Side-chain swaps in a minibinder against a plant phosphotransfer protein

Our target is a histidine-containing phosphotransfer protein from vascular plants: MDPGMLQRQYVELMQASFQENLLDDQFSQLQQLQDPTNPDFVAEVVSLFFEDSEKLLNDLSKTFEHNPMNFKQIDAYVHQFKGSSASIGAARVKALCVAFRAYCEEENRDGCWQCLQQVKREFFLVKTRLQALLQLEEKIIAAGGTVPLLE

We start from this 81-residue minibinder: MPSRRRRRRRRRRRRRIAEIFRLLDEYLEEHGVDLAEFDRHFGPFREDPDFDMRLLFAALRQFFRKNGLPEEFLDELEALA

Computed backbone of the complex, before any changes:
């Protein structure tokens, strides 16, 4: 296994992630905190983000089953999701949460529903990208290489 | 707009997080840790405090471990959260 080829793939995928604004500098800050004493740190934090986000999206989806719609409860879930997304560097999900909260303030059911669908798609995209990045990290380490850091 | 009960919970949570960071700043200064380095990693948590608390403490434990600091202090802070 050629660690140089895997490292190039990793750098390209990370660069694409930042260029697309799928991840921002907060993710880089988490990567810089990882060290040899806990080489699984970023993976652990990403796993907590997935767990929290999946629970929030499930709970949020359930709020759309009620009449009348509880916009205050939706806003509370979206606010928490915004905070968690910001903390991991999931910039596009964070931005959608901002738009989602505006529809909650307007009590716009159709707008909120559309934002929920967009947030689900964007979460799936960032989850898939983070999983691919972590998989490449594992392959680089298994090949005897070191995971590159970007600036 | 969030309910009055949820707004009060968010205010109490924000105060708890501010207290956690105040205690962290004091502790880190006492142990000679570079607060500028700390703030590079944790500034966003101060500025947008509505994150999952588990994310903050995972990052704090990593920072303490990396800097040779006792994680027992973090156990005390986590009990406050």
């Amino acid at each position: 296994m050629d660690p140089g080829m895997l490292q190039r793939q990793y750098v390209e995928l990370m660069q694409a992630s930042f260029q697309e604004n799928l991840l921002d500098d907060q993710f880089s800050q988490l990567q810089q905190l990882q060290d040899p004493t806990n080489p699984d740190f970023v993976a652990e934090v990403v796993s907590l983000f997935f767990e929290d986000s999946e629970k929030l999206l499930n709970d949020l989806s359930k709020t759309f089953e009620h009449n009348p719609m509880n916009f205050k409860q939706i806003d509370a879930y979206v606010h928490q999701f915004k905070g968690s997304s910001a903390s991991i560097g999931a910039a596009r999900v964070k931005a959608l949460c901002v738009a989602f909260r505006a529809y909650c303030e307007e009590e716009n059911r159709d707008g909120c529903w559309q934002c929920l669908q967009q947030v689900k798609r964007e979460f799936f995209l960032v989850k898939t990208r983070l999983q691919a990045l972590l998989q490449l990290e594992e392959k680089i380490i298994a090949a005897g290489g070191t995971v590159p850091l970007l600036e | 707009m969030p309910s009055r009960r949820r707004r009060r919970r968010r205010r109490r949570r924000r105060r708890r997080i501010a207290e956690i960071f105040r205690l962290l700043d004091e502790y880190l200064e006492e142990h000679g840790v570079d607060l500028a380095e700390f703030d590079r990693h944790f500034g966003p948590f101060r500025e947008d405090p509505d994150f999952d608390m588990r994310l903050l403490f995972a990052a704090l434990r990593q920072f303490f471990r990396k800097n040779g600091l006792p994680e027992e202090f973090l156990d005390e802070l986590e009990a406050l959260a």

Every structure and every change in binding here is a model's prediction, and none is measured.

1. For the binder swaps H41->S + R54->K, the model predicts essentially unaltered binding. On the binder's second helix, H41 hydrogen-bonds to the backbone of target Q29 and rests against Q32 and L33; serine keeps L33 and bonds through its backbone to target Q26. On the third helix, lysine keeps R54's contact with target L48 but loses the salt bridge to E51, which therefore seems dispensable. The starting design remains the incumbent, our best so far and the parent of the next mutant.

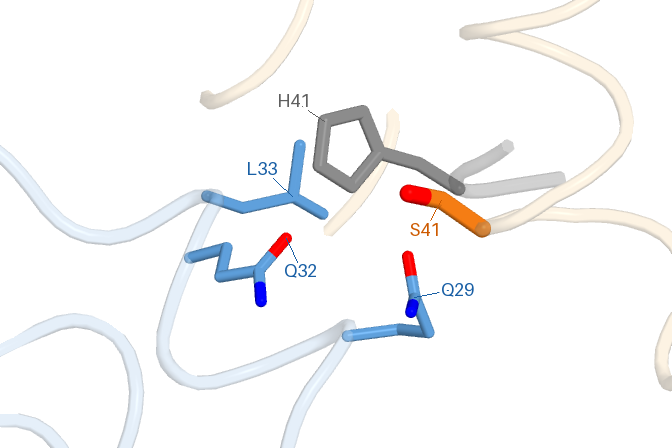
H41->S beside target Q29, Q32 and L33, with the old side chain gray, the new one orange and target residues blue. Here and below, any dashes link polar atoms that lie close in one sampled model; the text follows the consensus of the predictions, so the two can differ.

2. Honestly, the A59->M + E76->R mutant looks like a wash in the prediction. In the third helix, A59 only grazes target L33 and F41, while the longer methionine settles against L30 and L33. Binder position 76, in the fourth helix, makes no lasting contact either way. The added hydrophobic packing brings no net gain here, and neither swap is kept.

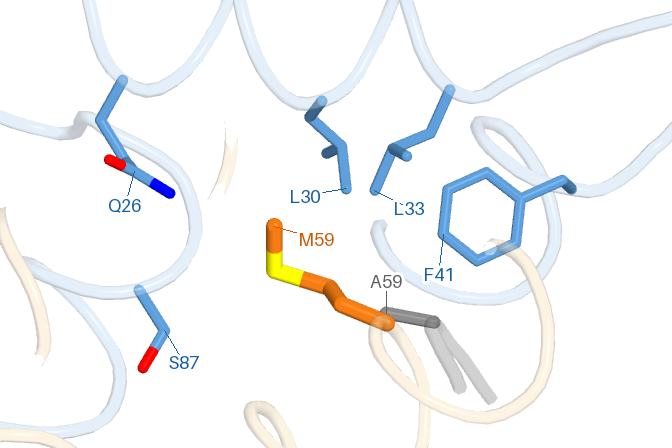
A59->M among target Q26, L30, L33, F41 and S87.

3. The F42->W + R54->N + K66->W mutant is predicted to associate far less readily than the incumbent. In the incumbent, F42 brushes target L33, R54 pairs with target E51, and K66 bonds to the backbone of target Q32 while lying against D35. The model cannot place this mutant reliably, so we can only suspect the two bulky rings or the loss of positive charges near target acids.

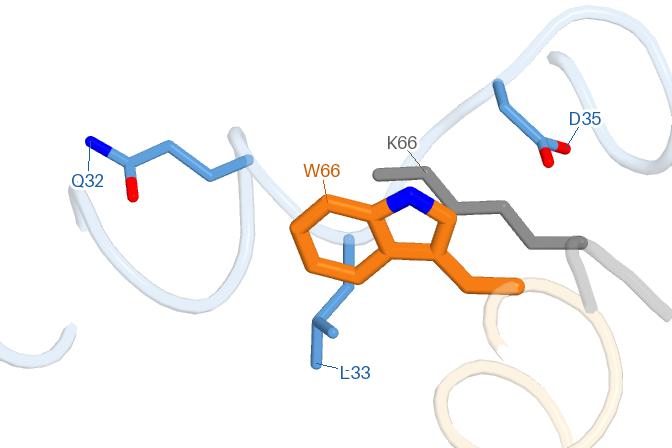
K66->W beside target Q32, L33 and D35.

4. The binder bearing R65->S + K66->L underperforms the incumbent in the model. Both swaps lie in the third helix, and no dependable complex emerges. Since R65 only skims target N38, the likelier cause is at 66, where a leucine side chain cannot donate lysine's hydrogen bond to target Q32.

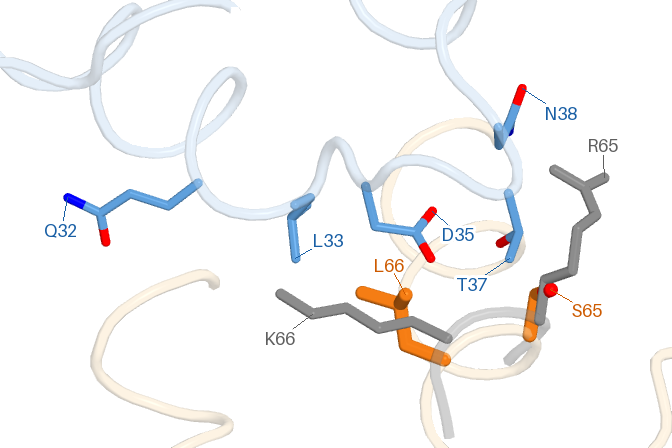
R65->S + K66->L near target Q32, D35 and N38.

5. For P2->N + D52->K + Q62->I, the model predicts severely impaired binding. P2 has no stable contact, while the binder's loop residue D52 sits against the target's own D52 and bonds through its backbone to target S84. Q62, in the third helix, hydrogen-bonds to target D35, N38 and the L33 backbone. Isoleucine cannot make those bonds, a plausible cause, though the new geometry is uncertain and the swaps are not separated.

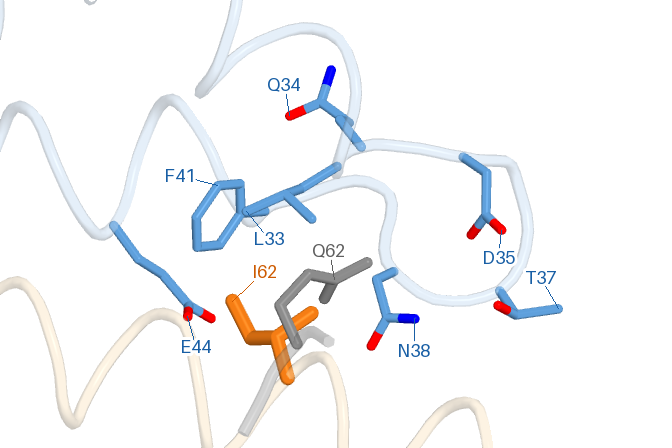
Q62->I among target L33, D35, N38 and F41.

6. The R54->Y + F63->I mutant looks like a big step backward in predicted binding. It removes the charge facing target E51 and the third-helix aromatic ring resting on target L33. With no trustworthy arrangement to inspect, we cannot tell whether the added ring or the missing one matters more.

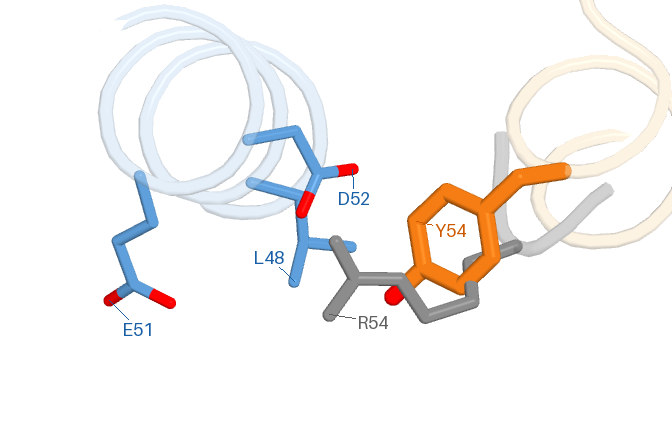
R54->Y beside target L48, E51 and D52.

7. The P2->G + R54->W + A58->R mutant is expected to associate less readily than the incumbent. Tryptophan still leans on target L48, but trades the E51 salt bridge for a hydrogen bond to target D52. Glycine just brushes target K72. Arginine at 58, like the alanine before it, only grazes target F41 and L48, so it may bring charge to a greasy patch for little return.

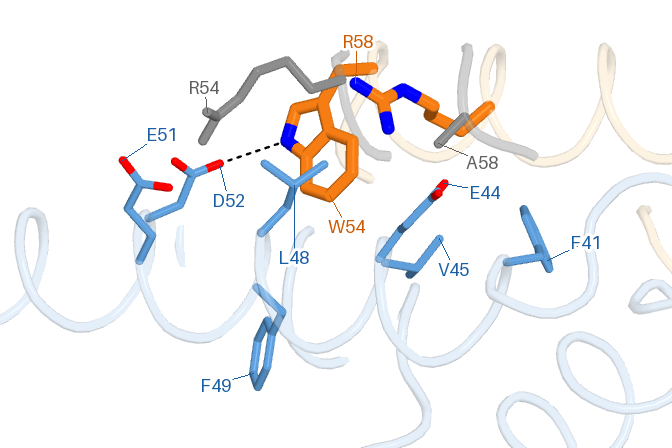
R54->W + A58->R near target F41, E44, L48, E51 and D52.

8. The binder bearing Q62->H + F63->L falls far short of the incumbent in the prediction. Both original side chains press against target L33, and Q62 also lies on target F41. The mutant's placement is unresolved, but histidine may not reproduce glutamine's hydrogen-bond geometry, and leucine offers less surface than phenylalanine.

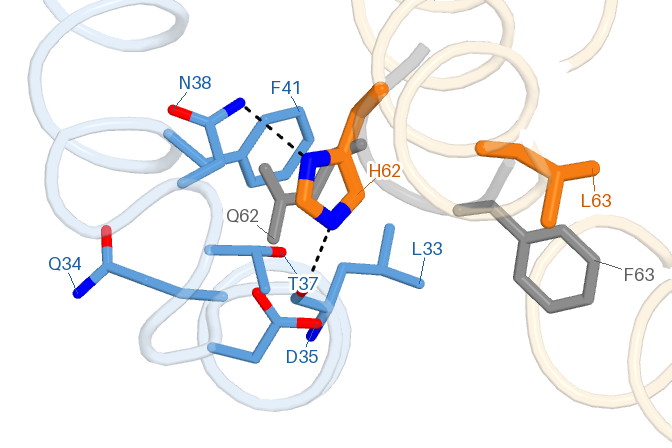
Q62->H + F63->L beside target L33, D35, N38 and F41.

9. The computed result for L55->R + Q62->F is greatly weakened binding. L55, in the third helix, nestles against target V45, L48 and S84, a largely nonpolar spot where arginine would probably be costly to bury. Phenylalanine, meanwhile, lacks Q62's hydrogen-bonding amide. Either could explain why the model finds no convincing fit.

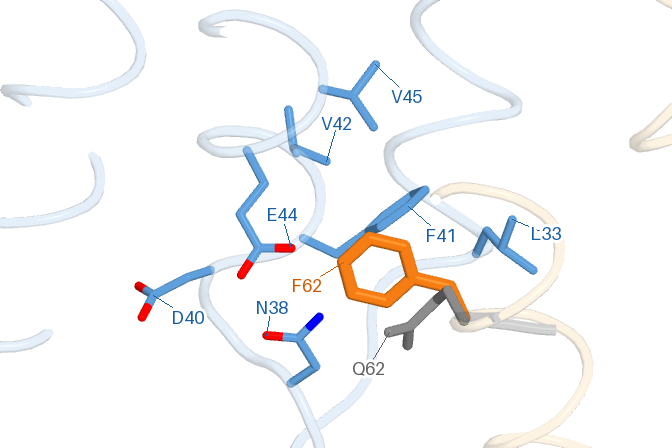
Q62->F, laid onto the earlier design's pose, near target L33, N38 and F41.

10. Honestly, the M1->D + D50->S mutant looks like a draw in the model. Binder position 1 stays free of steady contact. In the loop between the second and third helices, D50 touches and hydrogen-bonds to target H79, whereas serine bonds to target K82. One polar contact apparently substitutes for another, and we keep the starting design.

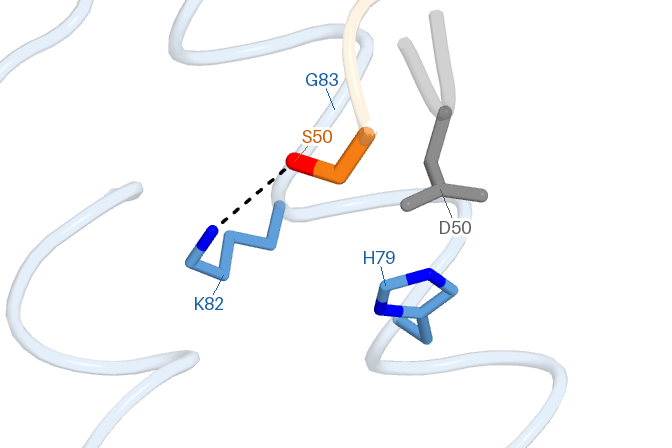
D50->S beside target H79, K82 and G83.

11. The R22->S + D52->Q mutant is predicted to associate about as readily as the incumbent. Binder position 22, in the first helix, has no regular partner. Glutamine replaces the like-charge encounter with target D52 by a hydrogen bond, and its backbone bonds to target S87 instead of S84. That sounds favorable, and the contacts do not explain the lack of gain. Neither swap goes forward.

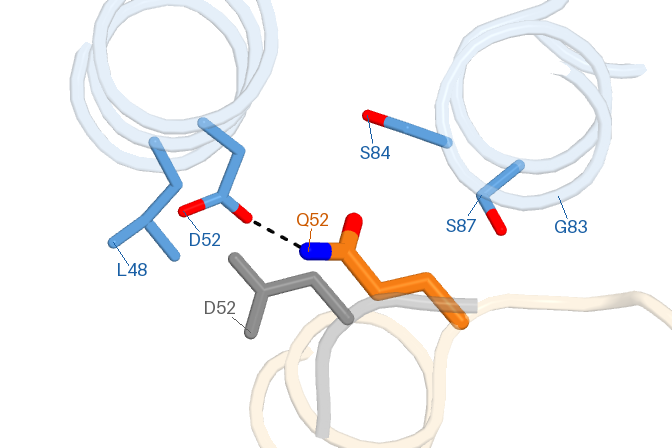
Binder D52->Q near target D52, S84 and S87.

12. The binder bearing M1->Q + R40->S + R65->Y trails the incumbent in computed binding. Binder position 1 remains unengaged, position 40 skims target Q29 before and after, and tyrosine rests on target T37 where R65 brushed N38. Binder R10 also leaves target H79, but that happens in neutral mutants too. Losing two positive charges might matter; the contacts give no clear answer.

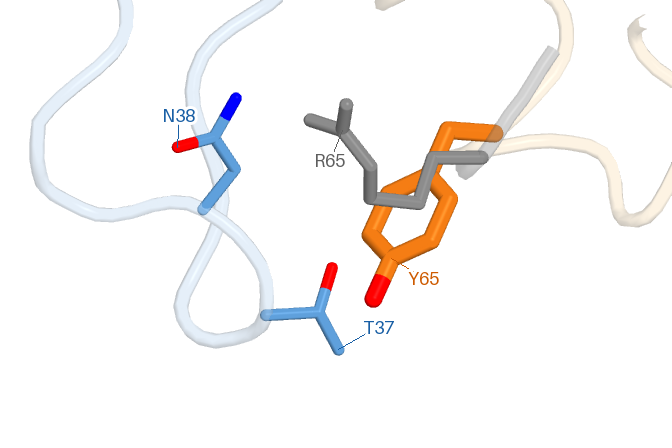
R65->Y beside target T37 and N38.

13. For R6->T + Q62->R, the model predicts impaired binding. In the incumbent's first helix, R6 lies against target Q73; the new contacts cannot be read with confidence. Arginine can donate hydrogen bonds, but may be too long for Q62's niche. Isoleucine, histidine, phenylalanine and arginine at 62 all accompany losses, which suggests a preference for glutamine, although each comes with other swaps.

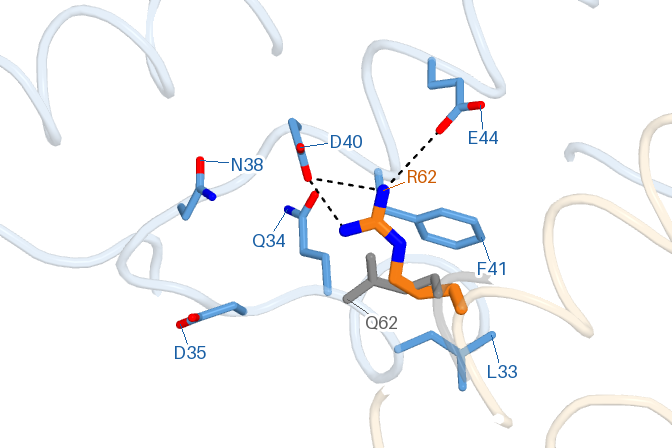
Q62->R among target L33, D35, N38 and F41.

14. The D50->Q + A59->M mutant looks like a big improvement in predicted binding. Glutamine stays against target H79 without aspartate's charge or hydrogen bond, and methionine reaches target L30 and F41. Binder P44 also gains contact with target A86, and binder L55 with target F49, while binder R10 leaves H79. Methionine plausibly fills a hydrophobic gap, but it gives no gain alongside E76->R, so the credit belongs to the pair. This mutant becomes the incumbent.

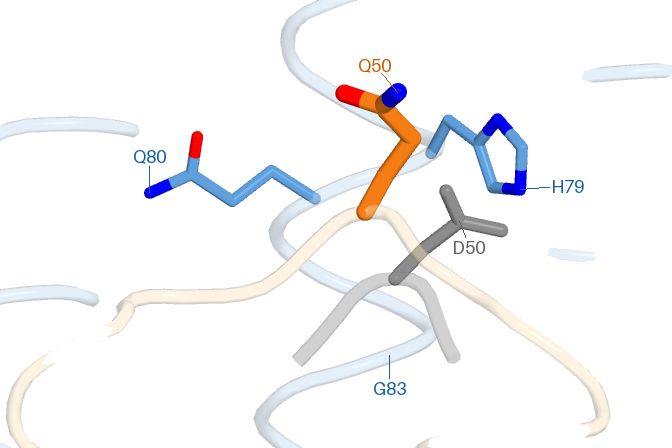
D50->Q beside target H79, Q80 and G83.

15. The F45->Y + K66->S mutant is expected to associate less readily than the new incumbent. In the second helix, F45 sits against target S87, which tyrosine hardly meets. Serine bonds to target D35 but gives up K66's hold on the Q32 backbone and L33. Binder H41 and P44 also lose contacts around target Q26 and Q29, suggesting a loosened second helix.

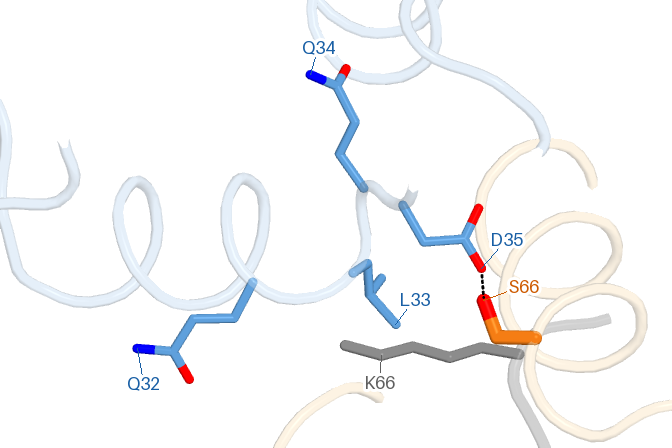
K66->S beside target Q32, L33, Q34 and D35.

16. The binder bearing R54->M + A58->I underperforms the incumbent in the model. Methionine loses the salt bridge to target E51 and only grazes L48, while isoleucine engages target F41, V45 and L48 no more than alanine does. Binder D52 also loses its backbone bond to target S84. Extra hydrophobic character seems of little use when it does not pack.

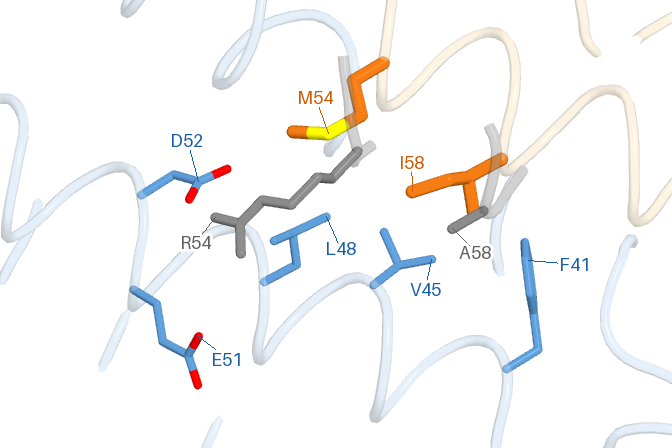
R54->M + A58->I near target F41, V45, L48 and E51.

17. The computed result for D52->Y + R65->W is sharply impaired binding. Tyrosine spreads across target D52, L56, Q80 and S84 and bonds to the backbone of that D52, while tryptophan bonds to target T37. However, the backbone bond to target S84 disappears, and binder L55 comes away from target L48 and F49. The bulky newcomers may win their contacts at the expense of more valuable packing.

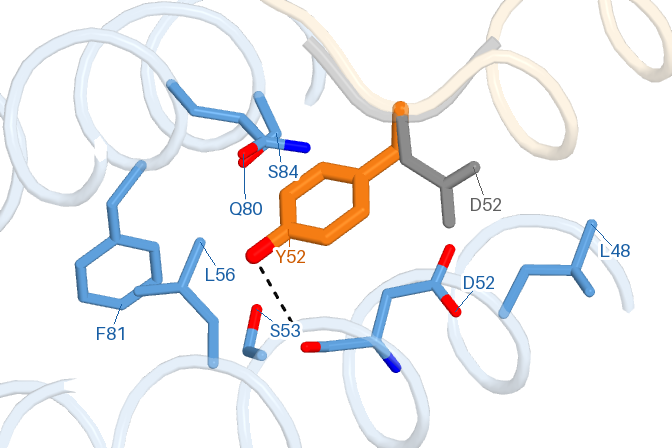
Binder D52->Y among target D52, L56, Q80 and S84.

18. Honestly, the R6->Q + R10->Y + P44->V mutant looks like an improvement in the prediction. In the incumbent's first helix, R6 merely brushes target N70 and R10 has no steady partner. Now glutamine lies against target K72 and bonds to its backbone, and tyrosine rests on target H79. Valine keeps proline's contacts with target Q26, A86 and S87. Binder M1 and D48 add contacts with target K72 and H79, respectively, though binder R54 slips off target L48 and binder L55 off target V45. A better-anchored first helix may explain the gain, but no swap is isolated. All three are kept.

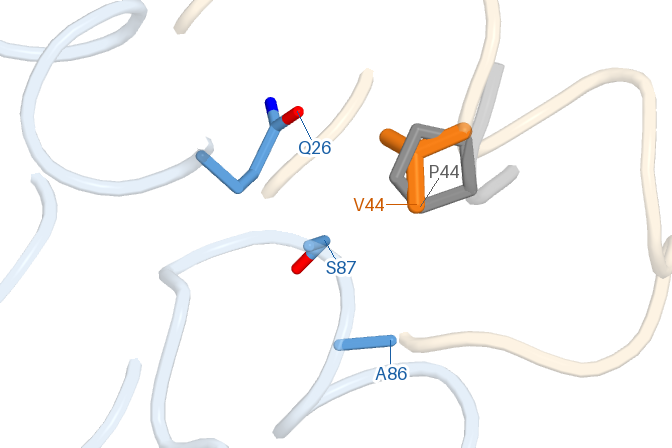
P44->V beside target Q26, A86 and S87.

The best design overall carries R6->Q + R10->Y + P44->V + D50->Q + A59->M and is predicted to bind far better than the start, with a confidently modelled interface: MPSRRQRRRYRRRRRRIAEIFRLLDEYLEEHGVDLAEFDRHFGVFREDPQFDMRLLFAMLRQFFRKNGLPEEFLDELEALA

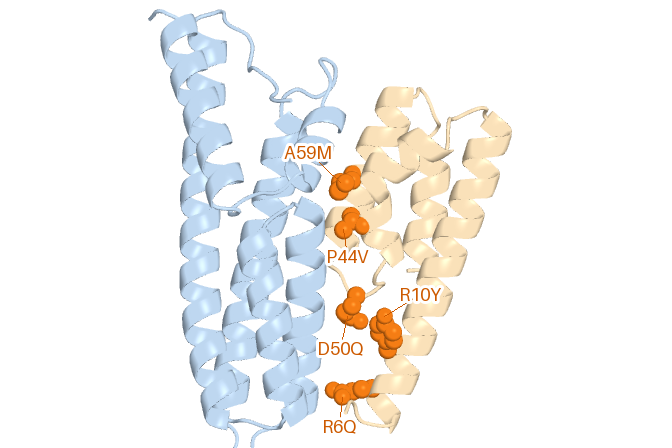
The final complex, with the target pale blue, the binder pale orange and the side chains that differ from the start as orange spheres.

So what does this target want? The predictions favor a third helix with well-fitted hydrophobic side chains: L55 against target L48 and F49, M59 against target L30, L33 and F41, and F63 against target L33. Beside them, they favor glutamine at 62, bonding to target D35, N38 and the L33 backbone, and lysine at 66, reaching the backbone of target Q32. At binder position 54, facing target E51 and D52, a positive side chain looks safest.

Around that core, the favored design has nonpolar V44 and F45 on target S87, acidic D48 paired with target K82, and neutral, polar Q50 against target H79 and Q80. Its first helix offers Q6's amide to the backbone of target K72 and Y10's ring to target H79.

The predictions argue against replacing binder Q62 or K66, putting a charge at 55, shrinking F63, enlarging A58, or placing large rings at 52, 54 or 65. Because every mutant combines swaps, these preferences for individual positions remain inferences.